# Reading a nanobody interface on an Orbaceae integrase DNA-binding domain

The starting design is a nanobody (VHH) that sits across strands, loops and a helical surface of its target, an integrase DNA-binding domain-containing protein from Orbaceae. All structures and outcomes here are computed predictions, not assay results.

Target sequence: MAIKTTPLTDTQIKSLKATNKDKKYFDGGGLFLLVKSTGVKLWRFKYKKTISNKEILLSFGKYPEISLKQIRTLRDEV

Starting nanobody: QVQLQESGGGLVQPGGSLRLSCAASGSSIVPILTGWYRQPPGKQREWVATILRRGTAVYADSVKGRFAISRDNAKNTVYLQMNDLKPEDTAVYYCNAQWEGFDSWGQGTQVTVSS

Modelled complex:
């Protein structure tokens, strides 16, 4: 059974508020938005290398400096 | 262990051009991504552009059409070609490169756009 991730929208992201904990919101394909307890929203991308099976975590920058459209391009082209 | 060195900054008139370089030493491995960032006087560091190992480039809206990021793998160097420079482009420019499990920042190079 495949697990579906509902893609994020700009409206949804704008409504996200900081909590007492860092929280991840997934867009699919290993891309997520990390909402820090400080309120900063950071783009992160996690994937596995095909050969080594090693997990790689990349940091790109902040929403909205990097838009949802821009980060999806980066995710898809990694 | 991997060191990044920015160069190519300087003083230029509005409308002018500069090419910044970000040279990596201490490894021959091409980073997964390299980004350019800038810190204007009295402001927080802001994202400018990113280039991926595979060559895809993405730009901040404020620089689209004026700046171009590129890479020379033989020299392990990433460039930022800055055209049609404006006073608001004045900043210290930094590069950041990310590999598996670590990243590195350069020391910064000053770009001043002034008439």

Numbering is sequential along each chain, not by an antibody scheme. The nanobody's CDR1 and CDR3 meet the target's strands, CDR2 lies against its helical surface, and framework residues Y37 and W47 hydrogen-bond to its F60 and E65, respectively. Each variant makes substitutions in the incumbent, the best nanobody so far, and is compared with it.

## 1. Y59M

Y59, in CDR2, hydrogen-bonds through its backbone to the target's Q70. What does methionine do here?

Y59M is predicted to improve binding and joins the incumbent. The backbone bond persists, so the contacts leave the gain unexplained.

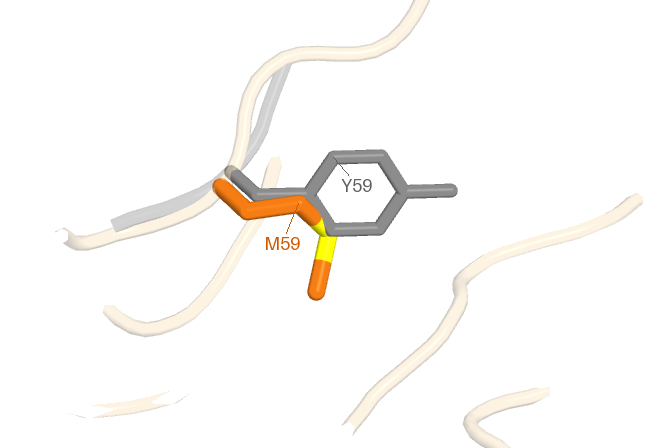
Y59M, with the old side chain gray and the new one orange; target residues, blue in these close-ups, are too distant to appear here. Only one of the repeated predictions is pictured each time, with dashes for its possible hydrogen bonds; a bond that most other predictions lack is treated as absent in the text.

## 2. L52E and E100D

L52 in CDR2 touches the target's L74, E77 and V78, while E100 in CDR3 touches its I56 and salt-bridges its K49. How do L52E and E100D fare?

The variant is predicted to bind far more weakly. D100 preserves its contacts, but E52 loses V78 and brings negative charge near E77, a plausible source of repulsion.

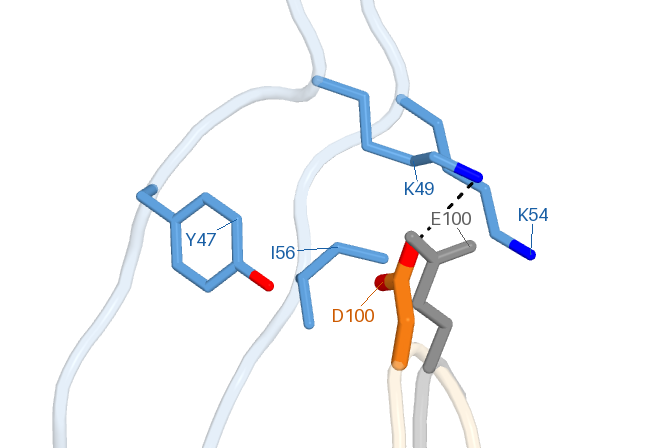
E100D beside target Y47, K49, K54 and I56.

## 3. I32L and M59L

I32 in CDR1 rests against the target's L58, and M59 has the backbone bond to Q70. What if both become leucine?

The pair is predicted to be deleterious. Both contacts survive, and E100 even gains a hydrogen bond to the target's Y47, so the cause is unclear.

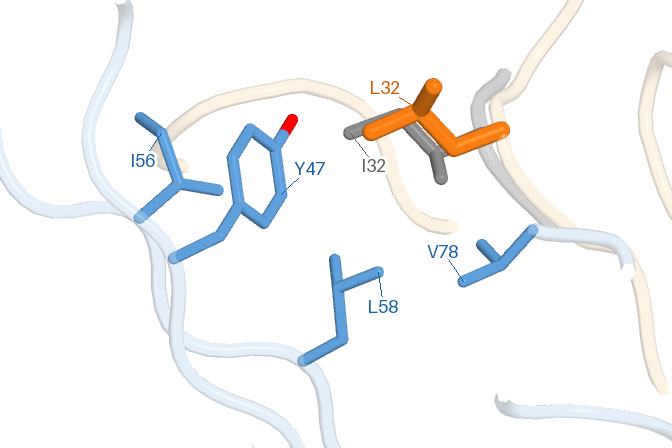
I32L near target Y47, I56, L58 and V78.

## 4. T56R and M59Q

T56 in CDR2 touches the target's E77, and M59 bonds to its Q70. What follows from T56R with M59Q?

The combination is predicted to be neutral, and the incumbent stays. R56 salt-bridges E77 and reaches the target's T73, Q59 keeps the backbone bond, and framework Q44 hydrogen-bonds to the target's K62. An exposed ion pair may barely repay the cost of shedding water.

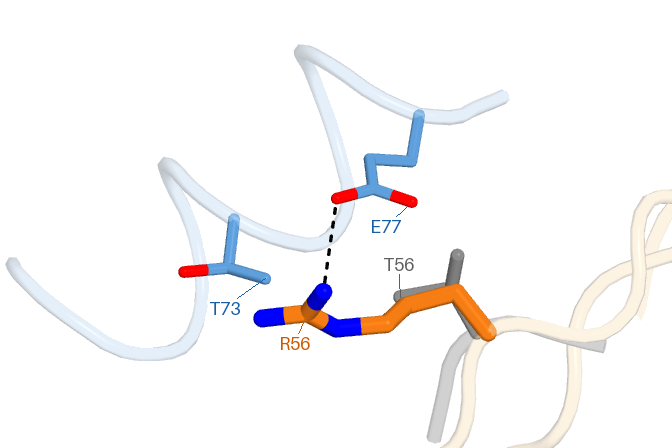
T56R with target T73 and E77.

## 5. L33I and R54E

L33 in CDR1 lies against the target's L58 and F60, while R54 in CDR2 only grazes its E77. How does the complex respond to L33I and R54E?

They are predicted to destabilize it greatly. I33 keeps both partners and E54 has none that lasts. Elsewhere, W47 loses its bond to the target's E65, and L52 leaves L74 and E77. Branching near the backbone or the charge reversal could be unsettling the fit.

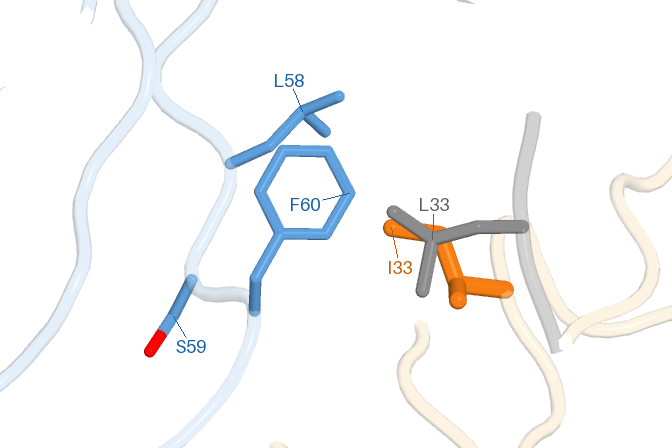
L33I beside target L58, S59 and F60.

## 6. E100W

E100 meets the target's K49 and I56. What happens when tryptophan replaces it?

E100W is predicted to impair binding. The ring contacts the target's F45, Y47, I56 and L58, but the K49 salt bridge disappears. This lone substitution suggests that charge pairing is worth more here than extra hydrophobic surface.

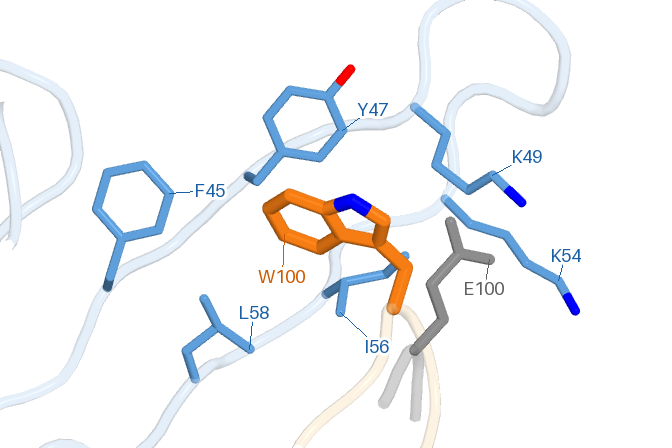
E100W among target F45, Y47, K49, K54, I56 and L58.

## 7. T56R and Q98L

T56 touches the target's E77, and Q98 in CDR3 hydrogen-bonds to the backbone of its S59. What comes of T56R with Q98L?

This variant is much less likely to bind, by the model. R56 again pairs with E77, but L98 meets the target's Y47 and I56, and the pose shifts, separating I32 from target L58 and W47 from target E65. Since T56R appeared in a neutral variant, suspicion falls on leucine, whose side chain cannot hydrogen-bond.

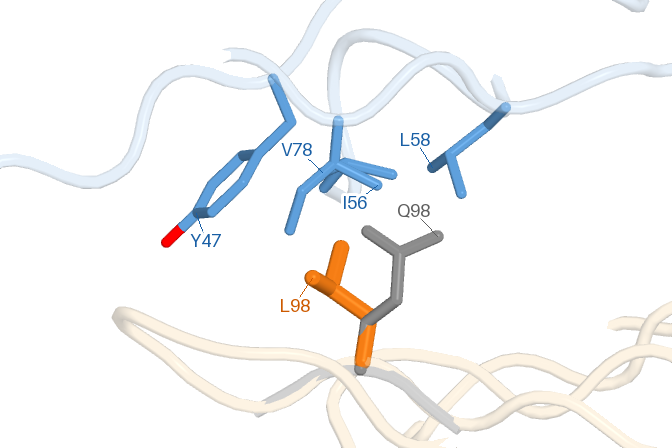
Q98L near target Y47, I56, L58 and V78, with the old binder laid onto the new pose.

## 8. I32L and V58S

I32 contacts the target's L58, while the nanobody's V58, in CDR2, sits against the target's Q70 and L74. Where do I32L and V58S lead?

Binding is predicted to weaken. L32 keeps its partner, but S58 loses Q70, and the nanobody's T50 and E100 part from target L74 and I56, respectively, despite new hydrogen bonds elsewhere. Small, polar serine may cover this patch poorly.

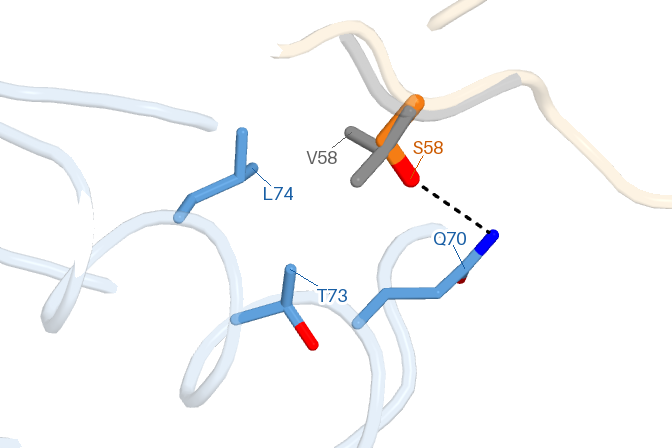
V58S beside target Q70, T73 and L74.

## 9. V58L

V58 lies against the target's Q70 and L74. What does leucine change?

V58L alone is predicted to be strongly deleterious. Leucine keeps both contacts and adds the target's T73, while Q44 and T56 gain hydrogen bonds. The contacts do not explain the loss, though the site may suit valine's compact shape.

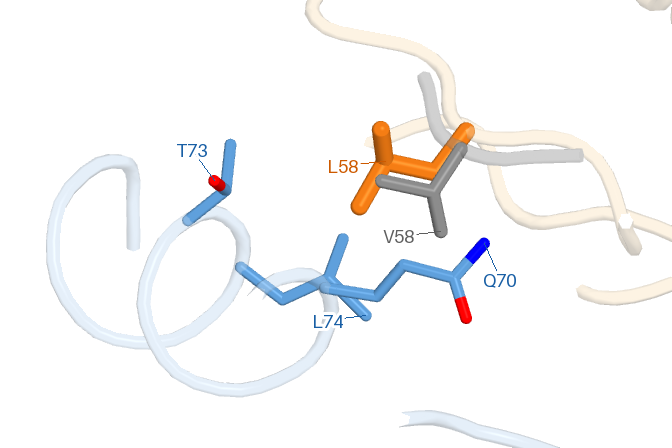
V58L beside target Q70, T73 and L74.

## 10. E100D and G101D

E100 pairs with the target's K49 and touches its I56, while neighboring G101 makes no lasting contact. What if both become aspartate?

The variant is predicted to bind more tightly and becomes the incumbent. D100 retains both partners, and D101 salt-bridges the target's K54. Adjacent acids probably complement these lysines, though neither substitution is tested alone.

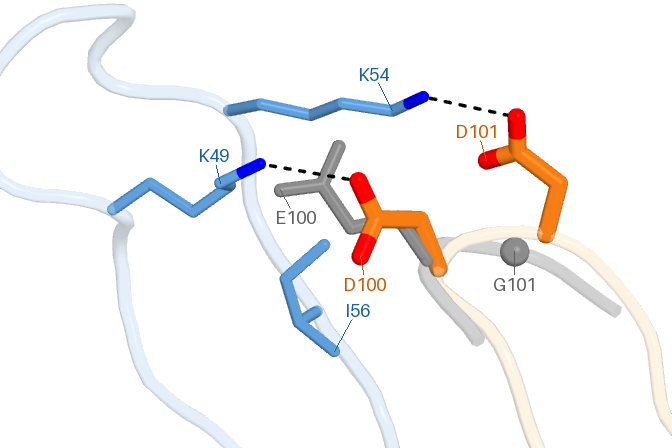
E100D and G101D with target K49, K54 and I56.

## 11. L52K and D100E

L52 covers the target's L74, E77 and V78, and D100 pairs with its K49. What do L52K and D100E bring?

Together they are predicted to impair binding severely. E100 keeps the salt bridge. K52 pairs with E77 and hydrogen-bonds to the L74 backbone, but loses V78, as glutamate did. The site seems to prefer a nonpolar side chain to either charge.

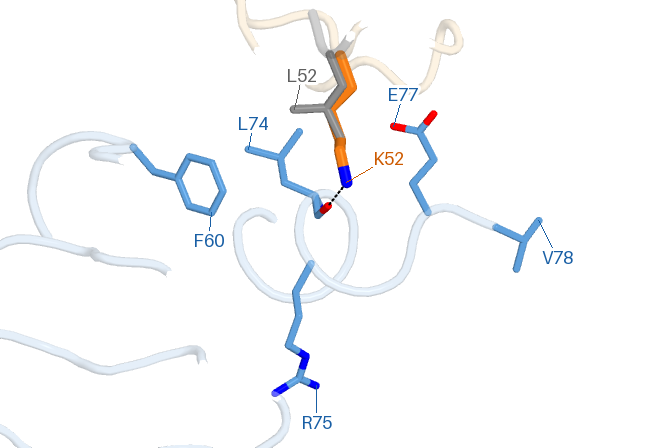
L52K among target F60, L74, R75, E77 and V78.

## 12. I32L and D100E

I32 touches the target's L58, and D100 its K49 and I56. How do I32L and D100E compare with the incumbent?

The model makes this variant less likely to bind. The partners are unchanged, leaving no evident cause, although every variant containing I32L has fallen behind.

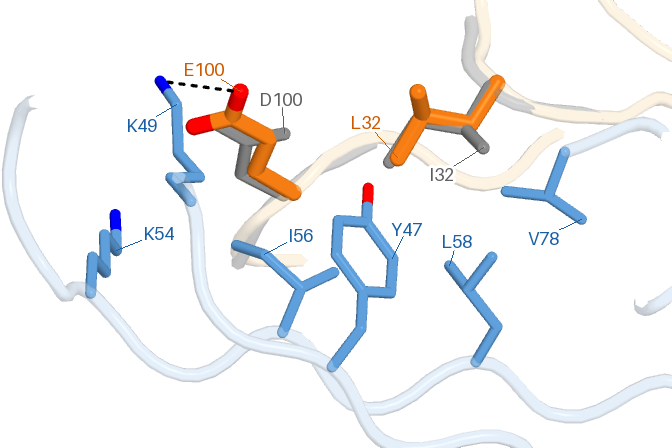
D100E and I32L near target Y47, K49, K54, I56, L58 and V78.

## 13. T56S and V58I

T56 meets the target's E77, and V58 its Q70 and L74. What results from T56S and V58I?

A large destabilization of the complex is predicted. Those contacts remain, and S56 adds a hydrogen bond to E77. Isoleucine may fit poorly, as leucine seemed to, but the effects cannot be separated.

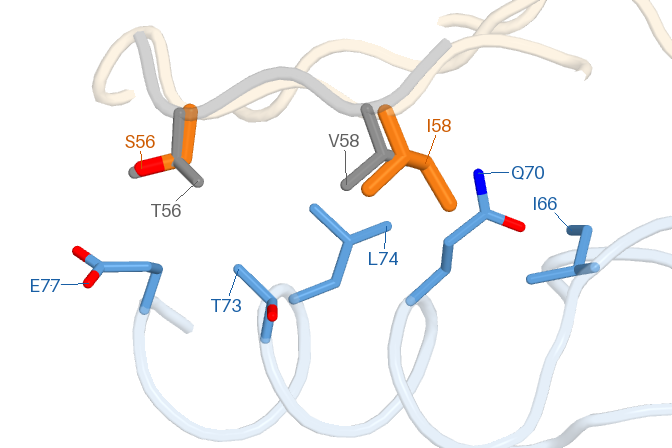
V58I and T56S near target I66, Q70, T73, L74 and E77.

## 14. F102S and D103S

Neither F102 nor D103, in CDR3, makes sustained contact with the target. What if both become serine?

The pair is predicted to be beneficial and is carried into the incumbent. The serines make no steady contact either, so any effect is presumably indirect, perhaps through the loop's shape.

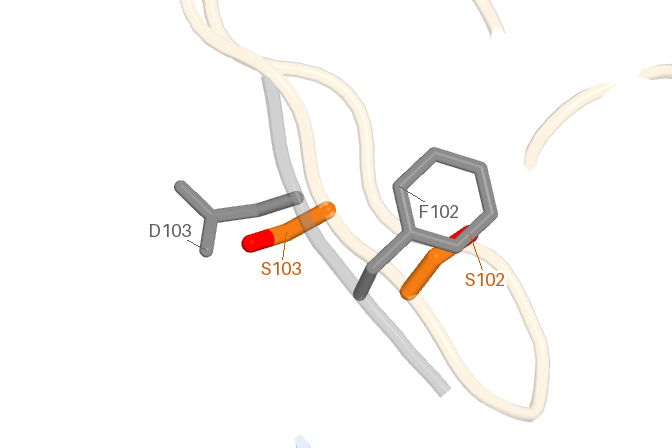
F102S and D103S, with no target residue near enough to draw.

## 15. L33Y and D100E

L33 rests against the target's L58 and F60, and D100 against its K49 and I56. What is the effect of L33Y with D100E?

Weaker binding is predicted. Y33 keeps its partners and hydrogen-bonds to the target's S59 backbone, while Q98 loses its own bond there, suggesting competition. E100 still touches K49, but without the salt bridge or the I56 contact.

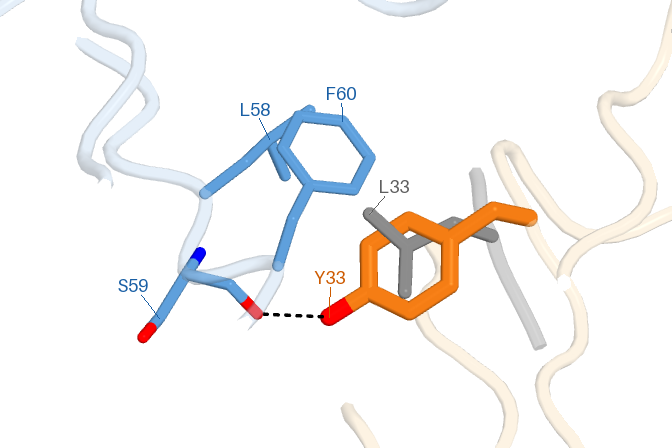
L33Y beside target L58, S59 and F60.

## 16. L33Y and D101S

L33 contacts the target's L58 and F60, and D101 salt-bridges its K54. How does L33Y fare alongside D101S?

This combination is predicted to destabilize the complex. Y33 again takes over the S59 bond from Q98, and S101 offers K54 only an uncharged hydrogen bond. Either exchange could be costly.

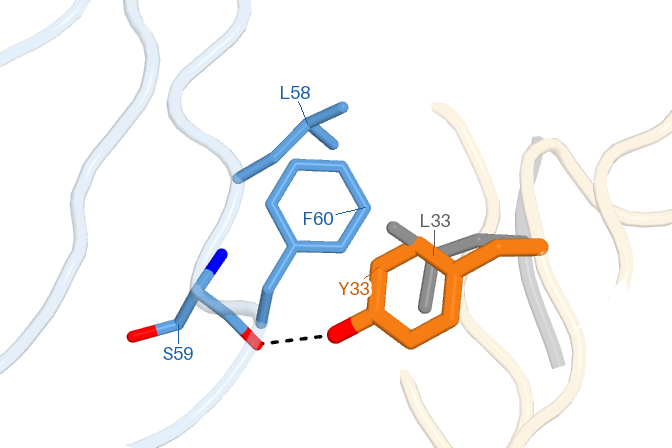
L33Y with target L58, S59 and F60.

## 17. V58N and D101A

V58 touches the target's Q70 and L74, and D101 pairs with its K54. What follows V58N and D101A?

By the model, binding becomes far less likely. No reliable pose emerges, so new contacts cannot be assigned. Making a nonpolar contact polar while removing a charge may weaken separate anchors at once.

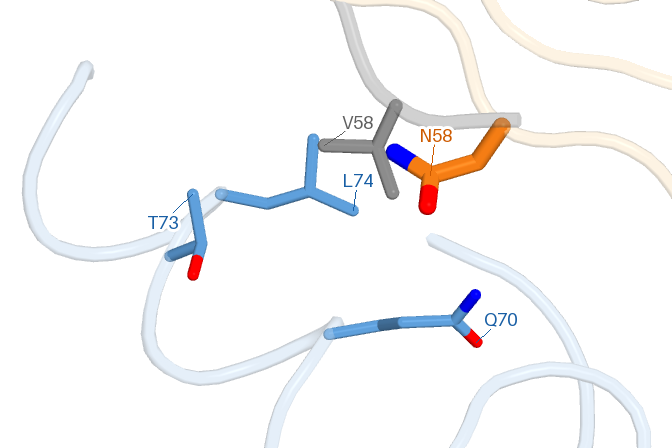
V58N near target Q70, T73 and L74.

## 18. T50P and D100E

T50 in CDR2 touches the target's L74, and D100 its K49 and I56. What do T50P and D100E do?

The variant is predicted to bind much more weakly. Both positions keep their partners, but L33 loses the target's L58. Proline, lacking a backbone NH, may distort the nanobody's strand.

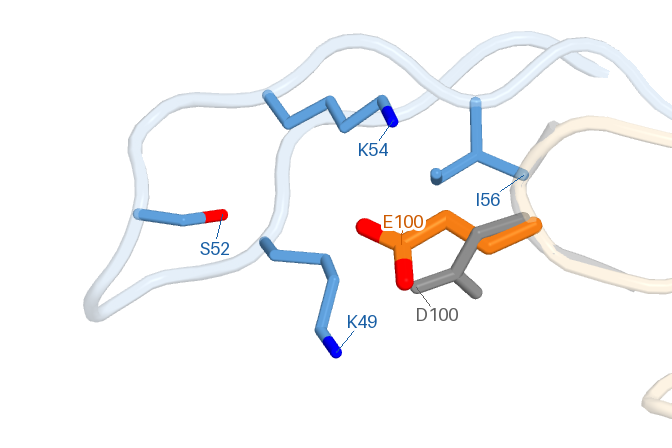
D100E near target K49, S52, K54 and I56.

## What the target wants

The best design comes from variant 14 and carries Y59M, E100D, G101D, F102S and D103S. It is predicted to bind far more tightly than the start, with a confidently modelled interface.

Final nanobody: QVQLQESGGGLVQPGGSLRLSCAASGSSIVPILTGWYRQPPGKQREWVATILRRGTAVMADSVKGRFAISRDNAKNTVYLQMNDLKPEDTAVYYCNAQWDDSSSWGQGTQVTVSS

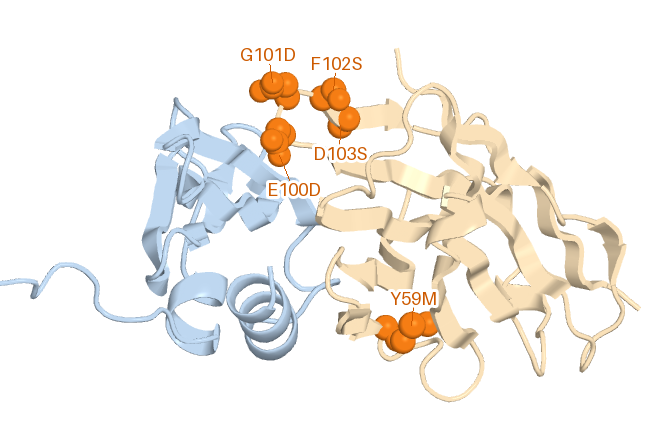
The final complex, target pale blue and nanobody pale orange, with side chains that differ from the start as orange spheres.

The predictions favor nonpolar side chains of particular shapes: I32 and L33 against the target's L58 and F60, and L52 and V58 around its L74. They favor acids, D100 and D101, opposite the target's K49 and K54. Hydrogen bonds complete the interface, from the nanobody's Y37, Q44, W47, T56, M59 and Q98 to the target's F60, K62, E65, E77, Q70 and S59, respectively.

They argue against charge at nanobody position 52, larger or polar replacements for V58, tryptophan at 100, proline at 50, and disturbing Q98's hydrogen bond. Of these, only V58L and E100W were tested alone, and both show that added contacts need not improve predicted binding.